The target is a DUF6883 domain-containing protein from the cyanobacterial order Nostocales. Its binding site combines a helical region rich in basic side chains with strands that carry aromatic and aliphatic ones.

Target sequence: MKLPNPECAIVEIDKIAGYCLNPEHPEGKHKARVFKSALDLDLDDAEELQAILLQAVVNYDAIPGKRNPYGQKYIIDFPLNRSDKQAIIQSVWIVLNNEGFPRLVTCYVI

The starting design is a 71-residue minibinder that meets this site with two helices and a tail.

Starting sequence: QNFSKEEMKELFRQTSNSFDKFYEKLTTIATAIKATGDTTLTAIANFIVSTVEKLMSRVMNEFDEELPDEF

The two are predicted to dock like this:
């Protein structure tokens, strides 16, 4: 099942550059290391990963995740081929109770 | 519930700090193994490091899912 209004999805660059790909973040660095080793994605590629995630929410089916007081979470796993490397990215999205489009929560390389 | 929000934040930080210490020791050992020049042991060491890295990333993602974002 596709998420509602996937073309209106939001991926905040700070969640990518400030956390998931940030080797200096005290917690996010553990994700950033794997993005680099598995796909050669690093901090300089944050806008590229943002675009990849925005395409993924349009092109791939979602599985419902946990609900919290703010909304319903969804999980999209999708393959990525980059720099002669291949991996699966798991992305976590939320559709807030008062909105109708997905927002990226976080992501990592499986 | 199992943990309060503040307890989850503290567990998150402690988990990340423990991963830092463990990863430093793991990579030190892997480097020593690679220095032997044994290609089989090097391949095993690389596999172990990669597997641990993915496990650490998965654990961080579980915390990221459970802690609320600001909206």
């Amino acid at each position: 099942m596709k998420l509602p209004n996937p073309e209106c999805a939001i991926v905040e660059i700070d969640k990518i550059a400030g956390y998931c790909l940030n080797p200096e973040h005290p917690e996010g660095k553990h994700k950033a290391r794997v993005f680099k080793s598995a796909l050669d994605l690093d901090l300089d590629d944050a806008e590229e990963l943002q675009a990849i995630l925005l395409q993924a929410v349009v092109n791939y089916d979602a599985i419902p995740g946990k609900r919290n007081p703010y909304g319903q979470k969804y999980i999209i796993d999708f393959p990525l081929n980059r720099s002669d490397k291949q991996a699966i990215i798991q992305s976590v999205w939320i559709v807030l109770n008062n909105e109708g489009f997905p927002r990226l929560v976080t992501c990592y390389v499986i | 519930q199992n943990f309060s929000k503040e307890e989850m934040k503290e567990l998150f930080r402690q988990t990340s700090n423990s991963f830092d210490k463990f990863y430093e020791k793991l990579t030190t050992i892997a480097t020593a193994i690679k220095a032997t020049g044994d290609t089989t042991l090097t391949a095993i060491a690389n596999f172990i490091v990669s597997t641990v890295e993915k496990l650490m990333s998965r654990v961080m993602n579980e915390f990221d899912e459970e802690l609320p974002d600001e909206f």

All structures and effects described here come from computation, not experiment. Replacements are always in the binder, and target residues are marked as such. Each mutant is made from, and compared with, the best design so far, called the reference.

Problem 1. Is changing Asp64 to Thr and Asp69 to Ala favourable for binding?

Solution. No, it is predicted to be very unfavourable, and no reliable complex emerges. In the reference, Asp64 on the second helix forms a salt bridge with target Lys31, hydrogen-bonds to target Tyr19 and rests against target Thr106. Asp69 in the tail pairs with target Lys15. Losing carboxylates beside these lysines is a plausible cause, though the replacements cannot be judged separately.

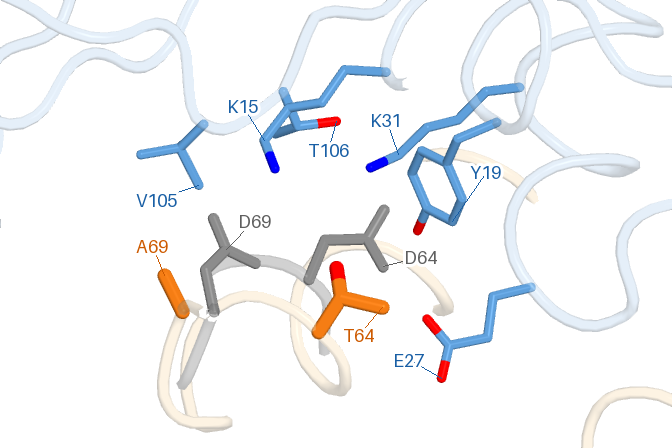
Asp64 to Thr and Asp69 to Ala near target Lys15, Tyr19 and Lys31, with old side chains gray, new ones orange and target residues blue. Only one of the repeated predictions is pictured each time, with dashes for its possible hydrogen bonds; only those that persist from model to model count as bonds in the text.

Problem 2. Do Asp20 to Glu, Asn61 to Ala and Asp69 to Ser leave the target bound more firmly?

Solution. No, far less firmly in the prediction, which cannot place the binder with confidence. Asp20 on the first helix pairs with target Lys29, and Glu keeps that charge at a longer reach. Ala cannot make Asn61's hydrogen bond to target Lys31, nor Ser the salt bridge of Asp69. Any of these may contribute.

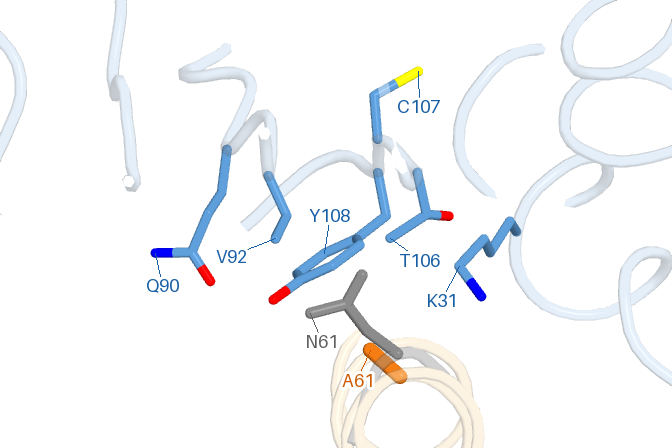
Asn61 to Ala beside target Lys31 and Tyr108.

Problem 3. Should Arg13 to Leu with Ser57 to Asn be considered a gain-of-binding mutant?

Solution. No, it is predicted to lose heavily, with no dependable binding arrangement. Arg13 only grazes target Glu27, whereas Ser57 lies against target Lys31. Asn may crowd that spot, or the lost positive charge may matter.

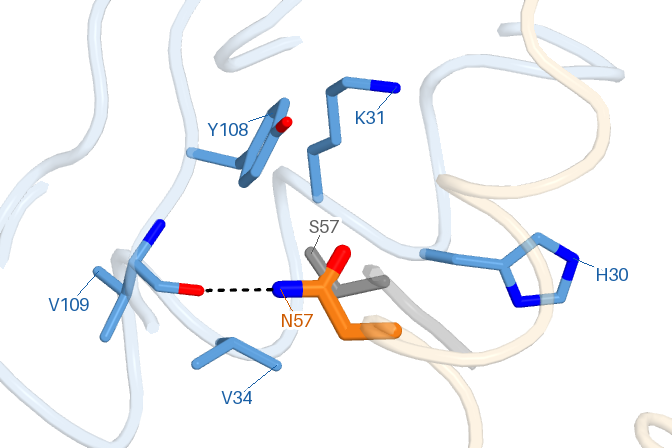
Ser57 to Asn near target His30, Lys31 and Val34.

Problem 4. If Glu53 to Ser and Glu66 to Met are introduced, does binding go down?

Solution. No, predicted binding goes up, and this mutant becomes the reference. Ser53 only brushes target Arg33, against which Glu packed, and Met66 gives up a salt bridge to target Lys66 without finding a lasting partner. Binder Lys54 gains contact with target Ile110, while Met60 loses target Lys31 and Asp64 loses target Thr106. These contacts do not readily explain the gain.

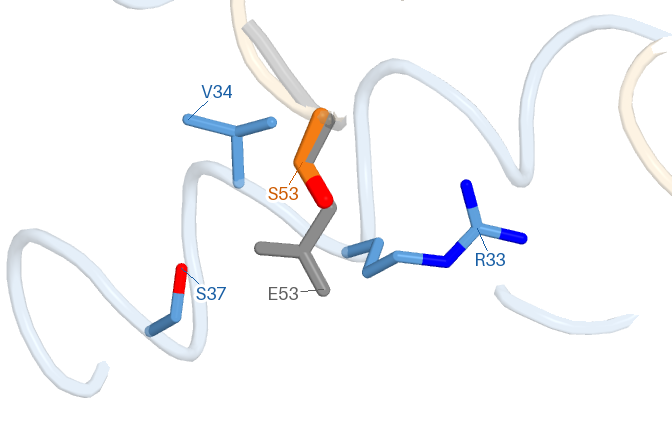
Glu53 to Ser facing target Arg33, Val34 and Ser37.

Problem 5. Is the combination of Phe12 to Arg, Ser53 to Glu and Pro68 to Val favourable?

Solution. Yes, it is computed to be favourable and becomes the reference, with Met66 retained. Arg12 lies against target Glu27 as Phe did, but offers a complementary charge. Glu53 recovers its contact with target Arg33, and Val68 settles on target Val105, whereas Pro only skimmed target Tyr70. Binder Asp64 also regains target Thr106. Better charge matching and nonpolar packing may both help, but no single replacement can claim the credit.

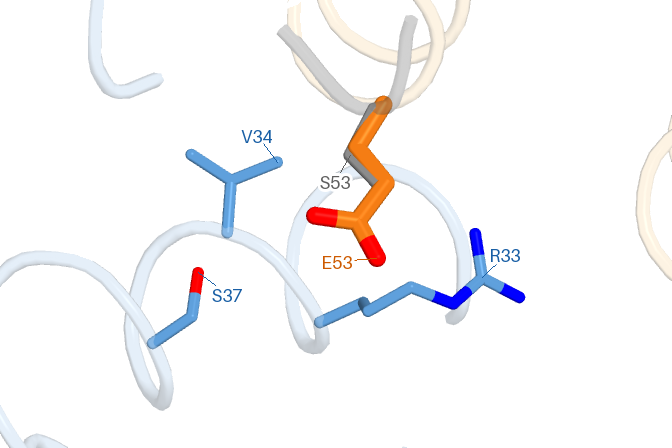
Ser53 to Glu facing target Arg33, Val34 and Ser37.

Problem 6. Is the target held more firmly after Lys54 to Arg, Val68 to Pro and Phe71 to Gln?

Solution. No, about as firmly in the model, so the reference stands. Arg54 hydrogen-bonds to the backbone of target Ile110, where Lys simply packed. Pro68 draws back from target Val105, and Gln71 loses Phe's contact with target Ile94. The changes may offset one another, or each may matter little.

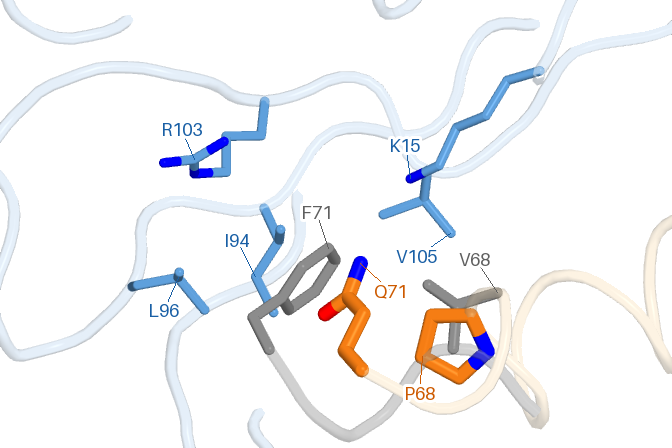
Phe71 to Gln and Val68 to Pro near target Ile94 and Val105.

Problem 7. Does a mutant with Ser16 to Leu, Asp20 to His and Glu65 to Val gain binding?

Solution. No, the predicted loss is large. Ser16 hydrogen-bonds to target His30 and the backbone of target Pro26, while Leu keeps only the packing on target Glu27. His20 loses the salt bridge to target Lys29. Val65 preserves Glu's contacts with target Lys73 and Val92, so the first helix is the likelier source of trouble. New salt bridges from binder Arg12 and Glu53 do not compensate.

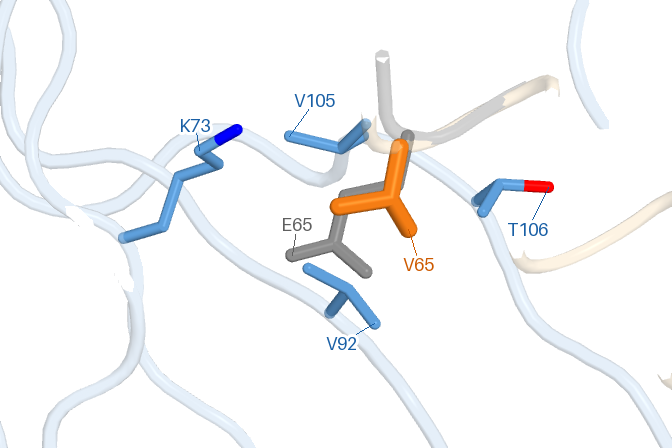
Glu65 to Val beside target Lys73 and Val92.

Problem 8. With Lys54 to Arg and Asp69 to Phe, does binding drop?

Solution. No, it is expected to hold steady, and neither replacement is kept. Arg54 packs against target Ile110 and adds a hydrogen bond to its backbone, without evident benefit. In this reference Asp69 no longer pairs with target Lys15 and only skirts target Tyr70, as does Phe, which may explain the tolerance.

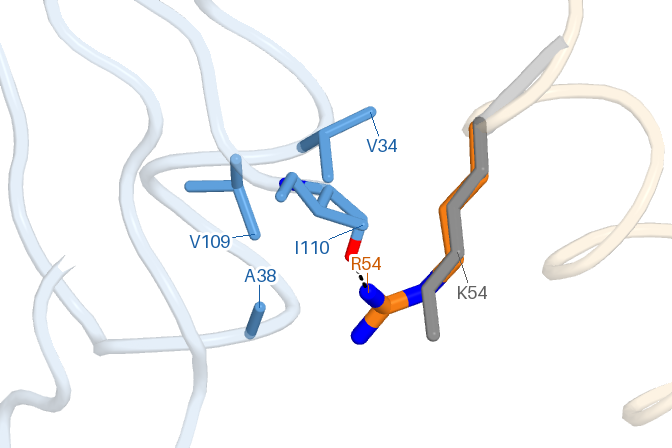
Lys54 to Arg near target Val109 and Ile110.

Problem 9. Are Phe19 to Met and Phe71 to Gln favourable changes?

Solution. They are predicted to be neutral, leaving the reference in place. Flexible Met19 sits more closely against target His30 than Phe does, and binder Met56 joins it. Gln71 again lets go of target Ile94, a contact that appears dispensable.

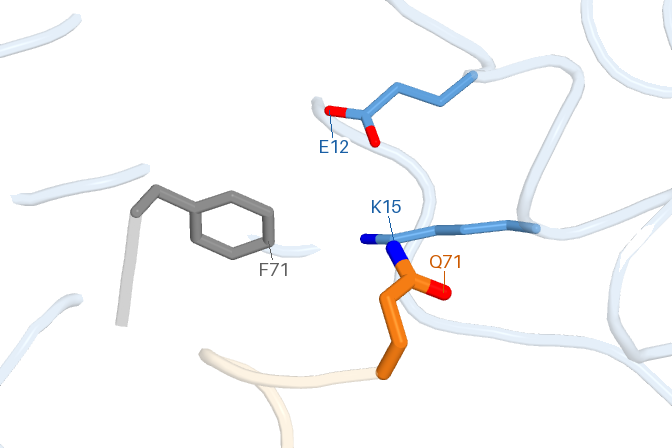
Phe71 to Gln near target Glu12 and Lys15, with the old binder laid onto the new pose.

Problem 10. Do Arg13 to Asp, Glu53 to Tyr and Asp69 to Thr give a firmer hold?

Solution. No, the computed hold is far weaker, and the binder's position becomes uncertain. Asp13 would put a negative charge near target Glu27, and Tyr53 a bulky ring where Glu meets target Arg33. Since position 69 accepts Phe, these seem likelier causes than Thr69.

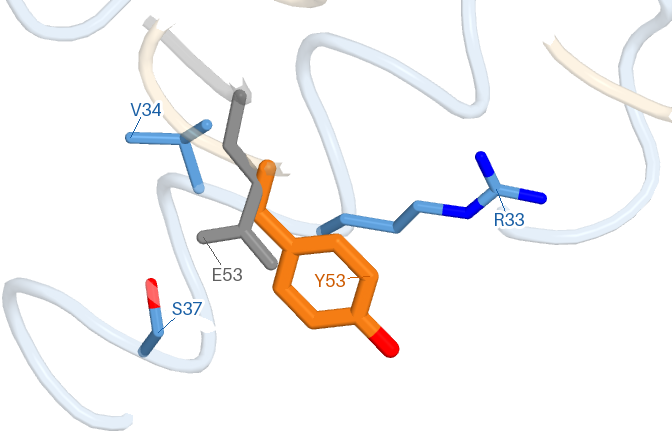
Glu53 to Tyr facing target Arg33, Val34 and Ser37.

Problem 11. Does Ser16 to Phe with Glu70 to Arg count as a gain of binding?

Solution. No, it is a large predicted loss, without a trustworthy pose. Glu70 has no regular partner on the target, while Ser16 fits against target Pro26, Glu27 and His30. Phe lacks its hydroxyl and probably needs too much room, although a positive charge at position 70 could also hurt near a basic surface.

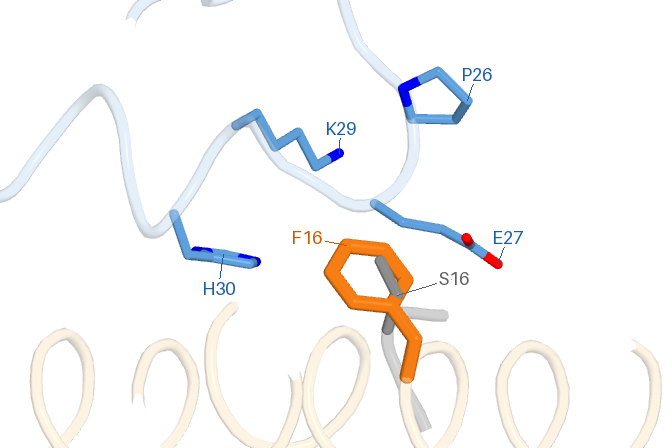
Ser16 to Phe among target Pro26, Glu27, Lys29 and His30.

Problem 12. Does binding fall on introducing Lys5 to Arg and Phe71 to Gln?

Solution. No, modelled binding stays level, and the reference is unchanged. Neither Lys nor Arg at position 5 engages the target. Gln71 once more leaves target Ile94, while binder Arg12 forms a salt bridge with target Glu27.

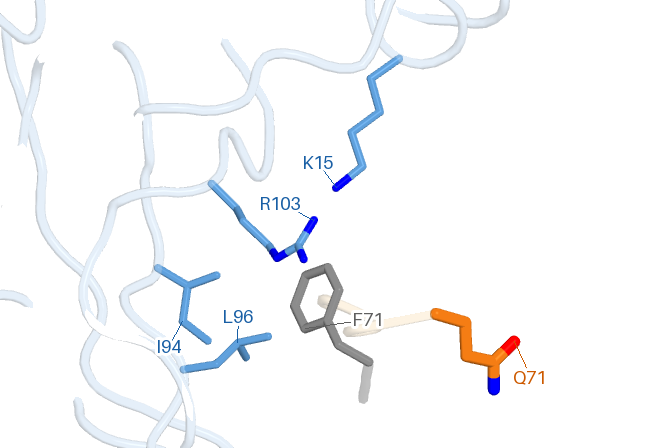
Phe71 to Gln near target Ile94, Leu96 and Arg103.

Problem 13. Is it favourable to combine Glu53 to Lys, Met56 to His and Glu70 to Gln?

Solution. No, the prediction is strongly unfavourable and yields no convincing complex. Lys53 would face the like charge of target Arg33, so repulsion is a reasonable guess. Met56 only lightly meets target His30 and Arg33, and Glu70 is free, but their replacements cannot be cleared.

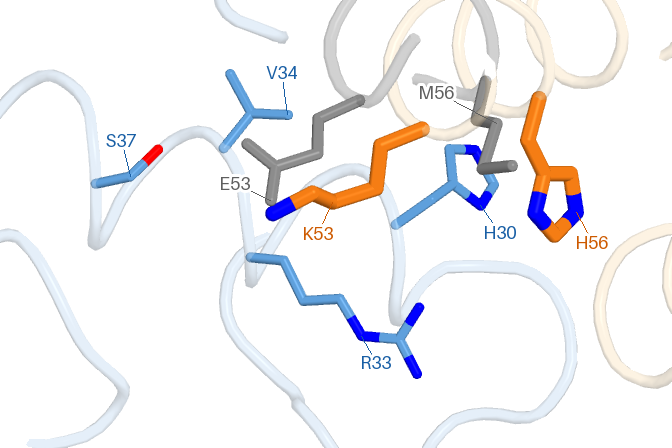
Glu53 to Lys and Met56 to His near target His30 and Arg33.

Problem 14. Do Val68 to Pro and Phe71 to Gln bind the target more firmly than the reference?

Solution. No, about equally by prediction, so they are set aside. Pro68 loosens the contact with target Val105. Gln71 leaves target Ile94 but here reaches target Tyr19, hydrogen-bonding to target Thr106 and the backbone of Val105. Its partners vary between mutants with similar outcomes, suggesting an adaptable tail that contributes little.

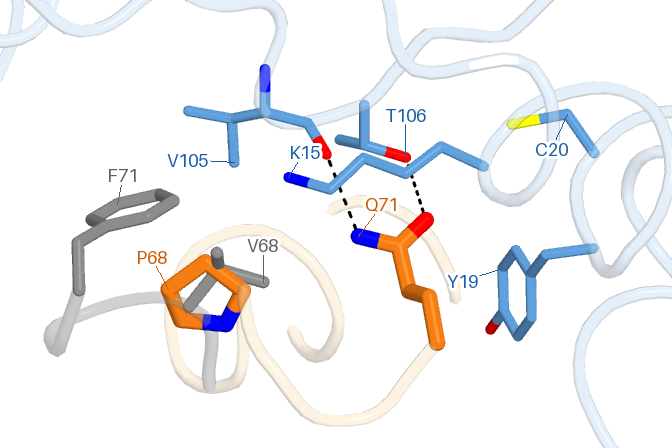
Phe71 to Gln and Val68 to Pro near target Tyr19, Val105 and Thr106, with the old binder laid onto the new pose.

Problem 15. Is Arg13 to Asn, Ser16 to Tyr and Val68 to Asn a gain-of-binding combination?

Solution. No, computed binding falls sharply and the binder shifts. Asn13 has no stable contact, and Tyr16 leans on target His30 without Ser's hydrogen bonds. Asn68 trades target Val105 for target Lys66, Arg67 and Lys73. Binder Arg12, Glu53 and Ser57 lose their usual partners, and new polar contacts do not make up the difference. A ring too large for position 16 could account for the displacement.

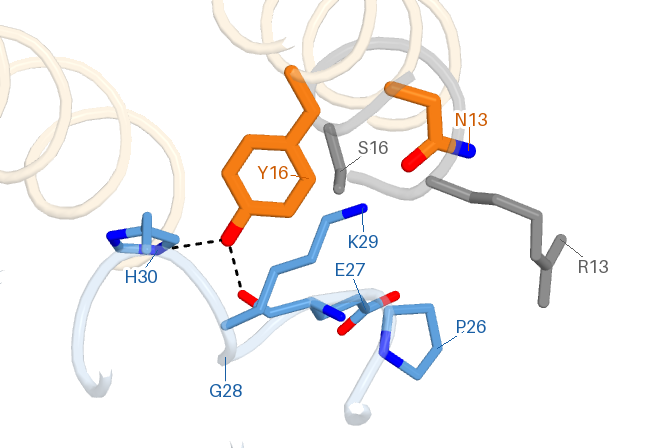
Ser16 to Tyr and Arg13 to Asn near target Pro26, Glu27 and His30.

Problem 16. If Arg13 to Gln and Ser57 to Tyr go in, does binding decrease?

Solution. Yes, it is predicted to drop steeply, and no pose is credible. Tyr is far larger than the Ser that lies against target Lys31, so crowding is plausible, as with Asn. Both mutants also remove Arg13 from beside target Glu27, however, leaving the cause unresolved.

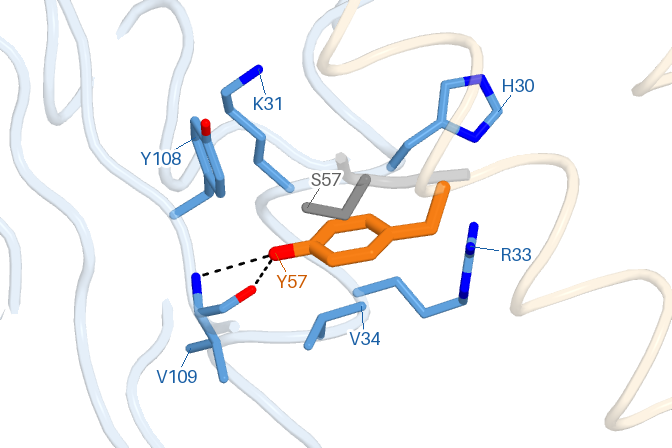
Ser57 to Tyr near target Lys31, Val34 and Tyr108.

Problem 17. Are Asn17 to Gln, Asn61 to Ser and Glu65 to Asp favourable together?

Solution. No, they are predicted to be unfavourable. Position 17 stays clear of the target. Ser61 still meets target Tyr108 but loses Asn's hydrogen bond and packing with target Lys31. Asp65 gains a salt bridge to target Lys73 yet no longer rests on target Val92. The shorter side chains probably leave this part of the interface less well filled.

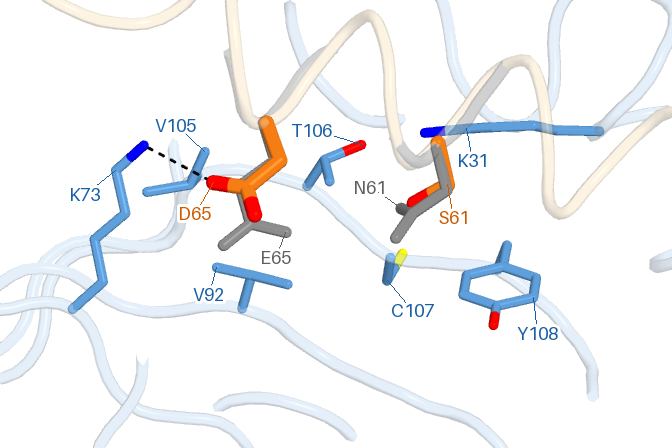
Asn61 to Ser and Glu65 to Asp near target Lys31, Lys73, Val92 and Tyr108.

The best design overall is the mutant from Problem 5, which carries Phe12 to Arg, Glu66 to Met and Pro68 to Val. It has a confidently modelled interface and is predicted to bind far better than the starting design.

Final sequence: QNFSKEEMKELRRQTSNSFDKFYEKLTTIATAIKATGDTTLTAIANFIVSTVEKLMSRVMNEFDEMLVDEF

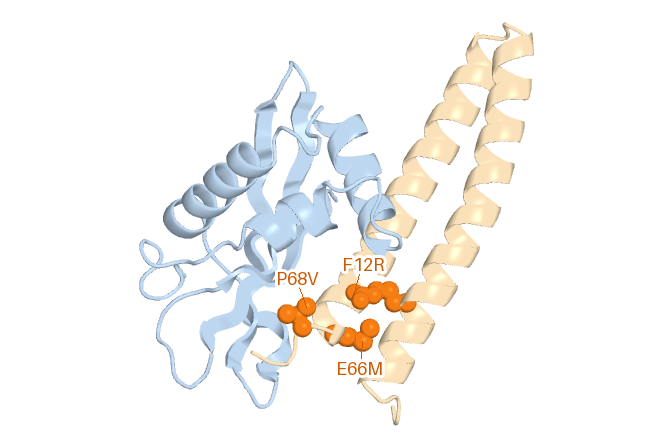
The whole final complex, with the target pale blue, the binder pale orange and side chains that differ from the start as orange spheres.

The predictions favour a binder that meets this target's basic patch with well-fitted polar and acidic side chains, although every inference rests on combined replacements. On the first helix, they favour a small hydrogen-bonding Ser16 against target Pro26 and His30, Asp20 opposite target Lys29, and Arg12 and Arg13 near target Glu27. On the second, they favour a small Ser57, with Asn61 and Asp64 engaging target Lys31, and Glu65 reaching target Lys73 and Val92. Position 53, facing target Arg33, accommodates Glu or Ser.

Position 54 accepts Lys or Arg, and the tail tolerates Pro68, Phe69 and Gln71, while Met66 is retained without a clear contact role. The replacements to avoid, on these predictions, are those that enlarge positions 16 or 57, remove Arg13, put Lys or Tyr at 53, or strip away the polar groups that meet target Lys29 and Lys31.